# A minibinder against a helical surface of a bacterial sigma factor

The binder covered a mostly helical surface of a bacterial RNA polymerase sigma factor, where hydrophobic side chains lay among charged and polar ones. The starting design had 64 residues and three helices. No binder was made or assayed, and all structures and outcomes were computed.

Target sequence: MILQSDTNLMLDFAGGDISAFEQIMIKYKKLVMNVAFRYVQDKGLAEDITQDVFMKIYNSADSYKPKAALSTWIYRITVNHSLNKLRKIKKIKTISLASIGEISDSDKNFFPAENMENSELTNFIRNAVASLPHRQQTAVILKKYEKLSYDEIAKIMNCTIPAVDSLLQRAKENLKIKISPIVTAK

Starting binder sequence: PRSRSMRRFIRIVRRLFRRMDPDTAFDVLIEFILDYPDRMNGFDGEPITVDEFLDELEDFVDSV

Predicted structure:
């Protein structure tokens, strides 16, 4: 198999080569799924975001500009769609609490018993990241999970390298605030 | 009252903070906490359980 540069694959796709898009999907599907999952913490929602991201890429091929790496462009789309999904989920939960009532009991009945016993610690860990302001959350996801350089993160987030460093430091301070009660209690 | 896994987590964390300075202990604990959701989902390998996560954290604390 001959590997093409990511830019060439995207240009070939924009020129009508559907097999180039399939190669882009194979290469980036796991990255998109992983990033989306770290925002929504739900496999089904992450799969929905992943489908939406690749549909956006498919429909936006003509708007791709080679001055940015393809991965940078894909990260931007993924981060934007993930954050939009979080906002939609928050809006639906607010309406459900105020107007419609609780979510279906059938979903609750299918959770494993192990999951229920361990839910307090798992929720503590999930909430530590999820409680961060969205820009801090994005910086953490890109730095810690995707292991991107500050320069790459700054390009994805449209900010300066010092701003990325500041976001990560504030995220660390916020996580310390979450952890401190465990250390000092009792 | 707290769950069994949360009580175990708290005990391990407090031991960590007795064995190293607070800033280093926070840094270590934050790294463990941030790594757990990725390892729980199994995207890159077999998922780990809450007990396996706690075993790893405890092994680290015992080694310092």
């Amino acid at each position: 198999m001959i590997l093409q540069s990511d830019t060439n694959l995207m240009l070939d796709f924009a020129g009508g080569d559907i097999s180039a898009f399939e190669q882009i999907m194979i290469k980036y599907k796991k990255l998109v799924m992983n990033v989306a999952f770290r925002y929504v913490q739900d496999k089904g929602l992450a799969e929905d975001i992943t489908q939406d991201v690749f549909m956006k890429i498919y429909n936006s091929a003509d708007s791709y500009k080679p001055k940015a790496a393809l991965s940078t462009w894909i990260y931007r789309i993924t981060v934007n769609h993930s954050l939009n999904k979080l906002r939609k989920i928050k809006k639906i939960k607010t309406i459900s609490l105020a107007s419609i009532g609780e979510i279906s009991d059938s979903d609750k009945n299918f959770f494993p018993a192990e999951n229920m016993e361990n839910s307090e610690l798992t929720n503590f860990i999930r909430n530590a990241v999820a409680s961060l302001p969205h820009r801090q959350q994005t910086a953490v996801i890109l730095k810690k999970y995707e292991k991107l350089s500050y320069d790459e993160i700054a390009k994805i987030m449209n900010c300066t390298i010092p701003a990325v460093d500041s976001l990560l430091q504030r995220a660390k301070e916020n996580l310390k605030i979450k952890i401190s009660p465990i250390v000092t209690a009792k | 009252p707290r769950s069994r896994s949360m009580r175990r987590f708290i005990r391990i964390v407090r031991r960590l903070f007795r064995r190293m300075d607070p800033d280093t202990a926070f840094d270590v604990l934050i790294e463990f906490i941030l790594d757990y959701p990725d390892r729980m989902n199994g995207f890159d390998g077999e998922p780990i359980t809450v007990d396996e996560f706690l075993d790893e954290l405890e092994d680290f604390v015992d080694s310092v």

Each round applied edits to the baseline, meaning the best binder up to that point, and was judged against it.

## The second helix and its flanks

In round 1, Ser3Phe + Leu34Met + Asp38Gly was predicted to be detrimental to binding. Binder Ser3 had hydrogen-bonded to target Glu120, whereas phenylalanine only rested against it. Binder Met34 stayed on target Val140 and Lys144 and kept the backbone hydrogen bond to Tyr145, but its packing moved from Tyr145 to Leu175. Glycine removed the salt bridge from binder Asp38 to target Arg38, and binder Arg2 and Arg4 lost theirs too. The loss of polar contacts may explain the result, although no edit was isolated.

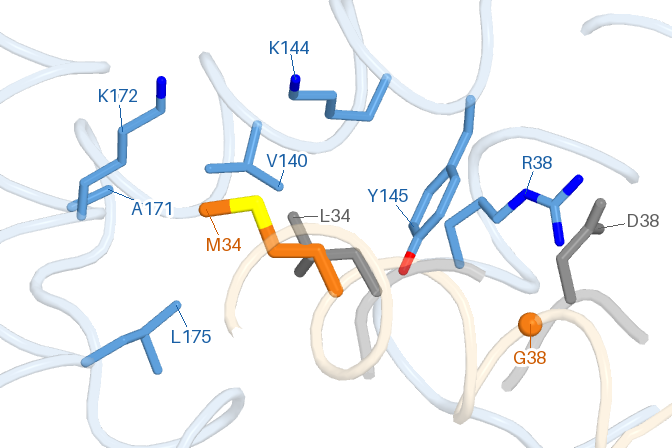
Leu34Met and Asp38Gly near target Arg38, Val140, Lys144, Tyr145 and Leu175, with old side chains in gray, new ones in orange and target residues in blue. Only one of the repeated predictions is pictured each time, with dashes for its possible hydrogen bonds; only those that persist from model to model count as bonds in the text.

In round 2, Glu31Met in the second helix disfavored modelled binding. The binder's glutamate had formed a salt bridge with target Lys144, while methionine found no lasting partner. A nonpolar side chain left unpacked beside a charged residue was plausibly a poor fit.

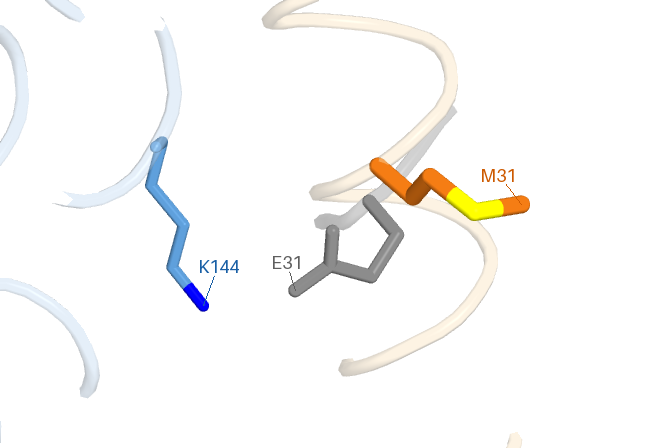
Glu31Met beside target Lys144.

Predicted affinity after Phe53Leu, in round 3, was essentially unchanged. The ring had reached from the binder's third helix to target Ile125, and the smaller leucine made no steady contact. Binder Tyr36 gained contacts with target Leu121 and Thr122, which may have compensated. The edit was not kept.

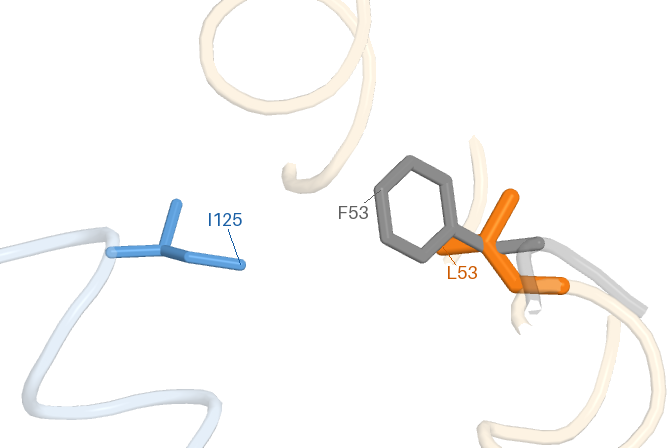
Phe53Leu beside target Ile125.

Carrying Val13Met + Glu31Phe + Asn41Tyr, the modelled complex of round 4 appeared less stable than the baseline. Binder position 13 shifted from target Ile182 to Val183, and Tyr41 lay against target Phe37 as the asparagine had. Binder Phe31 only grazed target Lys144, with no salt bridge. This echoed the nonpolar edit of round 2, but the other edits could also have contributed.

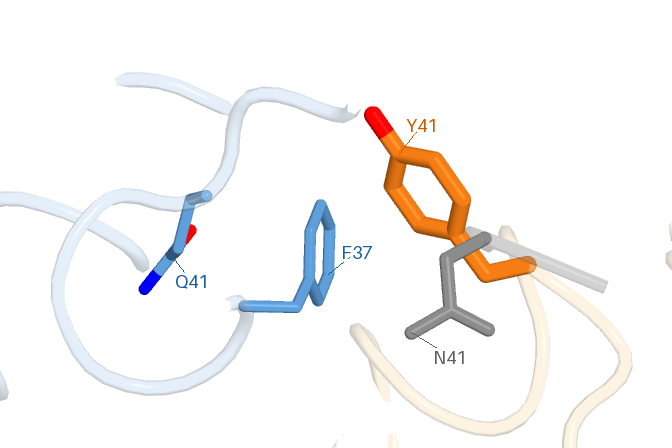
Asn41Tyr with target Phe37 and Gln41.

## The amino terminus and the packing face of the second helix

With Arg2Tyr, in round 5, the binder was predicted to hold the target about as tightly. The salt bridge to target Glu120 gave way to a marginal contact. Binder Ser3 still hydrogen-bonded to that glutamate, perhaps making the bridge dispensable.

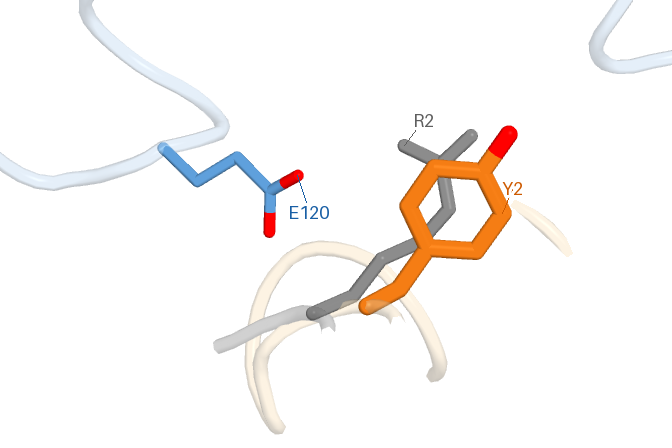
Arg2Tyr beside target Glu120.

In round 6, Tyr36Phe was expected to be neutral for binding, and the starting design remained the baseline. The binder's ring stayed on target Ile125 and also reached Thr122, which binder Met40 ceased to touch. The hydroxyl therefore seemed to add little.

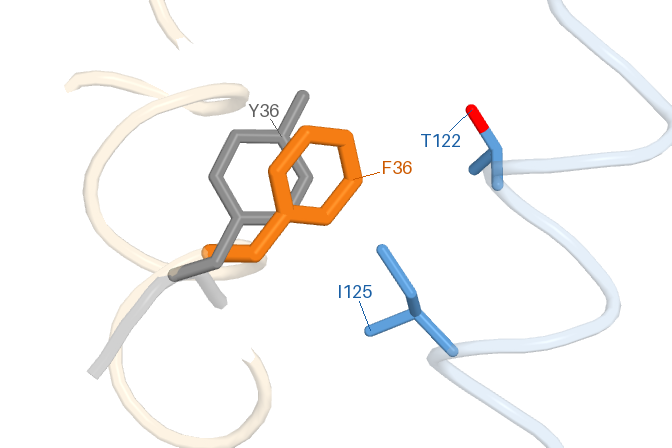
Tyr36Phe with target Thr122 and Ile125.

In round 7, Phe26Trp + Pro37Leu + Asp44Ser favored predicted binding, and all three edits entered the baseline. Binder Trp26 laid a larger ring on the same target residues, Lys176, Ile179 and Ser180. Binder Pro37 had touched only target Ile125, whereas leucine extended to Arg126 and Val129. In the binder's loop, Ser44 gave up the aspartate's salt bridge to target Lys30. Broader hydrophobic packing could account for the gain, as could removing a proline from a helix, but the contributions were not separated.

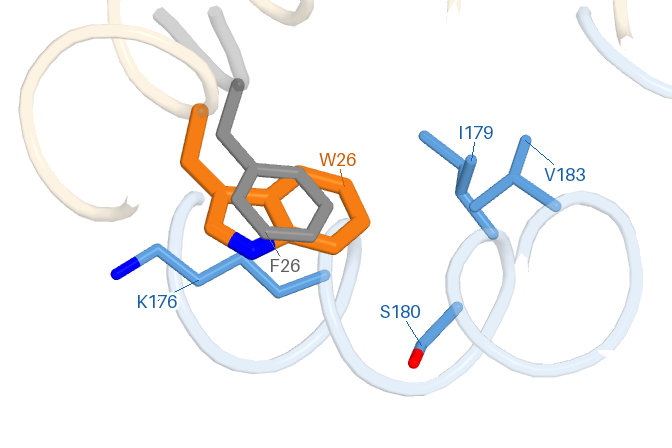
Phe26Trp with target Lys176, Ile179, Ser180 and Val183.

After Ser5Tyr, in round 8, computed affinity stayed about level. The binder's serine had skimmed target Glu117, Asn118 and Leu121, and tyrosine settled against Ser119 instead. Binder Val50 meanwhile lost contact with target Leu121, so the added bulk seemed only to exchange one contact for another.

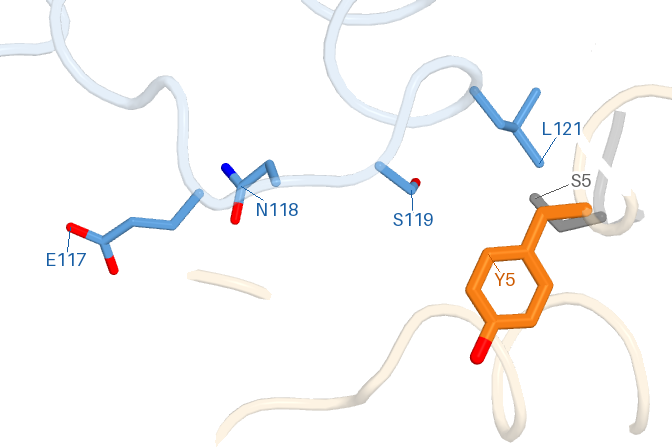
Ser5Tyr with target Glu117, Asn118, Ser119 and Leu121.

## The polar rim and the third helix

In round 9, the complex carrying Asp23Ser + Glu31Gln + Leu54Met was predicted to be about as stable as the baseline. Binder Asp23 by then scarcely reached target Lys176, so serine had little to lose. Binder Met54 covered target Leu121 as leucine had. Glutamine gave up the salt bridge to target Lys144, suggesting that a neutral polar residue could serve at binder position 31.

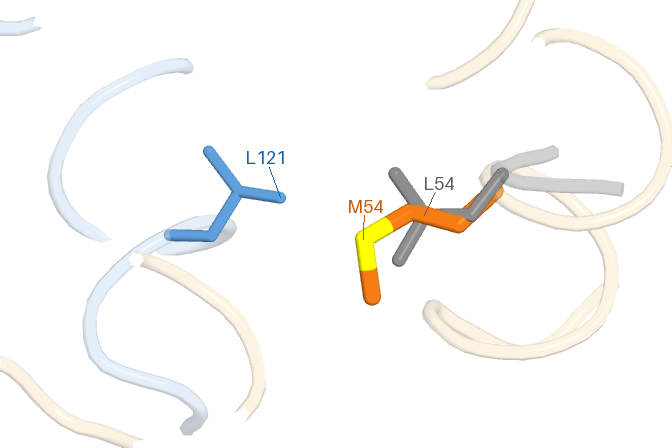
Leu54Met beside target Leu121.

With Ile10Thr + Phe43Tyr + Leu54Lys, the modelled binder of round 10 appeared to bind just as tightly. Binder Thr10 and Lys54 preserved the packing on target Ile182 and Leu121, respectively, presumably through their nonpolar portions. In the baseline, binder Phe43 lay against target Asn34, Phe37 and Arg38, of which tyrosine retained only Asn34. New contacts from binder Met6 and Phe9 to target Ile182 may have offset this.

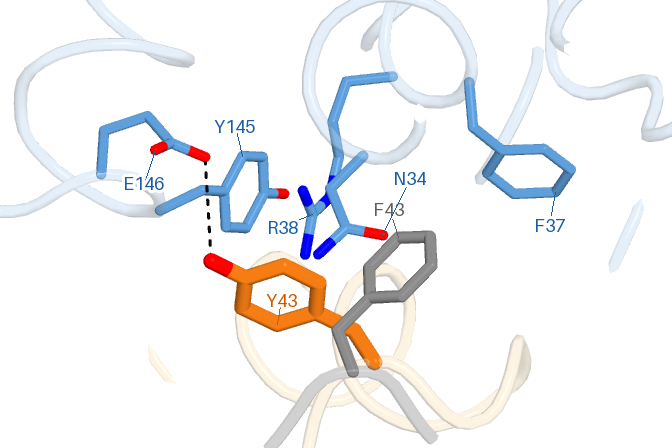
Phe43Tyr with target Asn34, Phe37, Arg38, Tyr145 and Glu146.

In round 11, Arg4Gly was predicted to be neutral for binding. The binder's arginine had leaned on target Glu117 and made a backbone hydrogen bond to it, while glycine had no persistent contact. Binder Met40 picked up a contact with that glutamate, and the arginine appeared expendable.

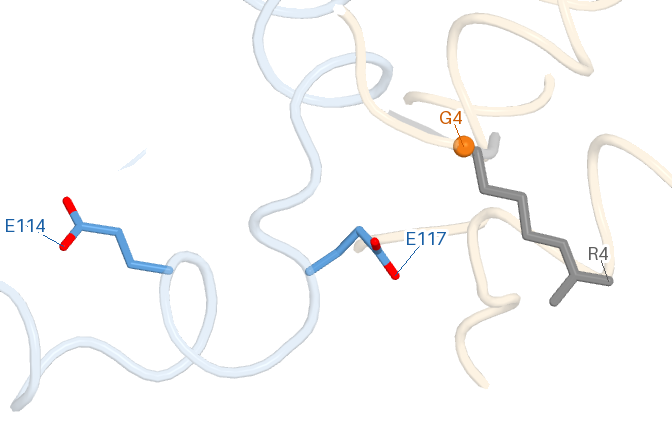
Arg4Gly with target Glu114 and Glu117.

In round 12, Glu31Ser had a neutral influence on computed binding, leaving the round 7 design as the baseline. Serine hardly reached target Lys144, so this single edit indicated that the salt bridge was not required. The setbacks with methionine and phenylalanine more likely reflected nonpolar bulk at a polar site, although they arose on an earlier baseline.

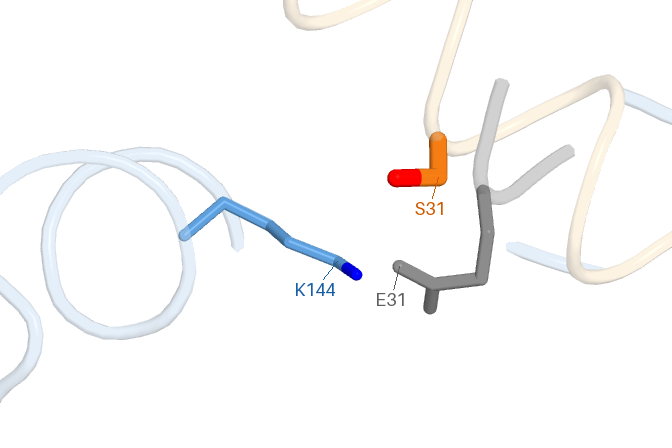
Glu31Ser beside target Lys144.

## The loop after the second helix and its neighbors

Predicted affinity after Leu29Gly + Phe43Glu + Val50Phe, in round 13, was greatly reduced. Binder Glu43 left target Asn34, Phe37 and Arg38 for a salt bridge with Lys30. Binder Phe50 stayed on target Asn118 and Leu121, adding a backbone hydrogen bond to the former. Binder Leu29 had only brushed target Ile179, but glycine there may have destabilized the second helix. Binder Arg2, Met6 and Leu37 also lost contacts, consistent with a wider disturbance that could not be assigned to any one edit.

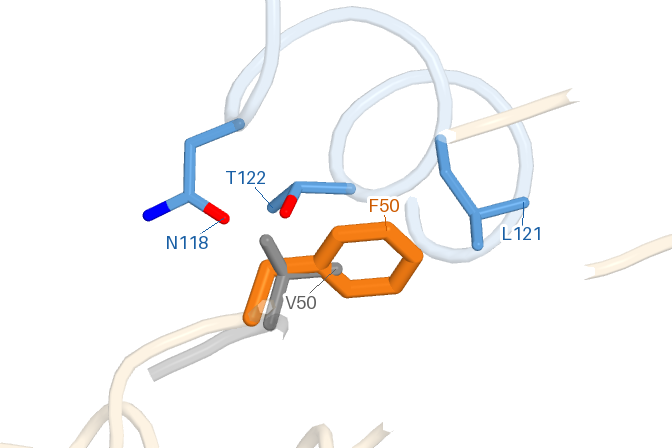
Val50Phe with target Asn118, Leu121 and Thr122.

Carrying Phe43Leu, the complex of round 14 was computed to be more stable than the baseline, and the edit was kept. Leucine remained on target Phe37 and Arg38 and let go of Asn34. A smaller hydrophobic side chain may have fitted this patch more comfortably, but the contacts alone did not explain the gain.

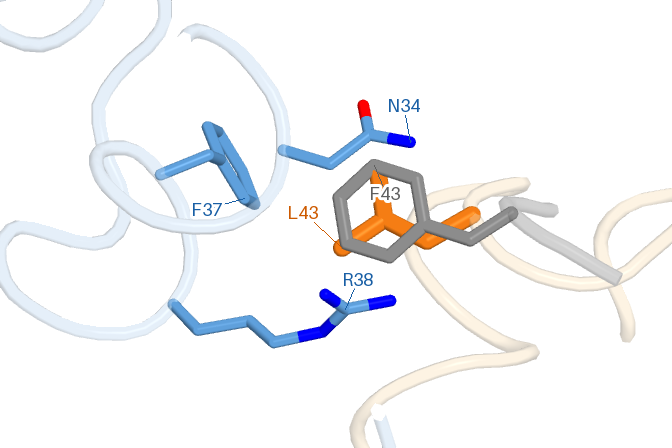
Phe43Leu with target Asn34, Phe37 and Arg38.

With Asp38Ser, in round 15, the binder was predicted to bind less tightly. Serine stayed against target Tyr145 and gained a backbone hydrogen bond to it, but the salt bridge to target Arg38 disappeared and the binder shifted position. Binder Asn41 and Leu43 came off target Phe37, while new contacts formed with target Thr72 and Arg76. The aspartate probably helped hold this region in place, in keeping with the decline that accompanied glycine there in round 1.

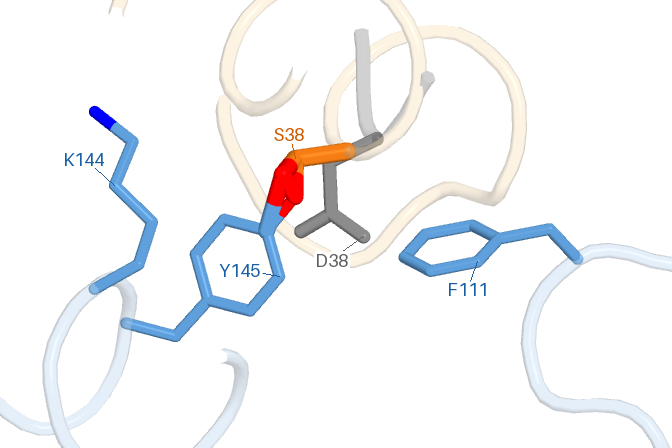
Asp38Ser near target Phe111, Lys144 and Tyr145, with the old binder superimposed on the new pose.

## The interface as a whole

The best design was that of round 14, which carried Phe26Trp + Pro37Leu + Phe43Leu + Asp44Ser. It was predicted to bind better than the starting design, and its interface was modelled with confidence.

Final binder sequence: PRSRSMRRFIRIVRRLFRRMDPDTAWDVLIEFILDYLDRMNGLSGEPITVDEFLDELEDFVDSV

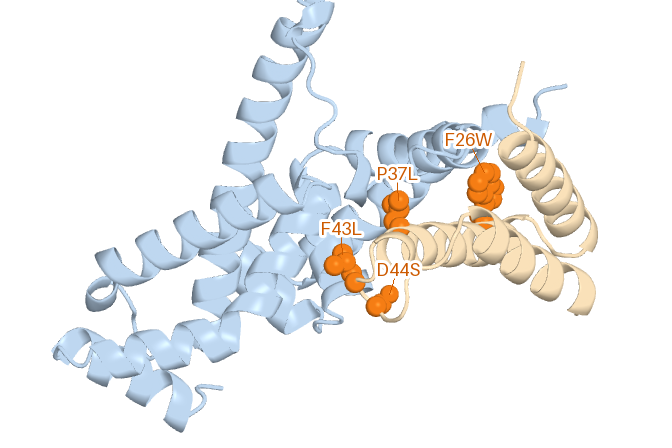
The final complex, with the target in pale blue, the binder in pale orange and the side chains that differ from the start as orange spheres.

The predictions favored a broad hydrophobic face on the binder's second helix. Binder Trp26 lay on target Lys176, Ile179 and Ser180, and binder Leu37 on target Arg126 and Val129, though their benefit was seen only together and alongside Ser44. Binder Ile30, Ile33 and Leu34 and an aromatic ring at position 36 completed that face. Binder Met6 and Phe9, never edited, covered target Leu121 from the first helix. The clearest single preferences centered on target Phe37 and Arg38, where the predictions favored leucine at binder position 43 and a salt-bridging aspartate at position 38.

Binder position 31 tolerated polar side chains, charged or not, and positions 2, 4, 5, 53 and 54 accepted the edits tried. The predictions argued against nonpolar bulk at position 31, against removing the charge at position 38, and most strongly against combining glycine at 29, glutamate at 43 and phenylalanine at 50.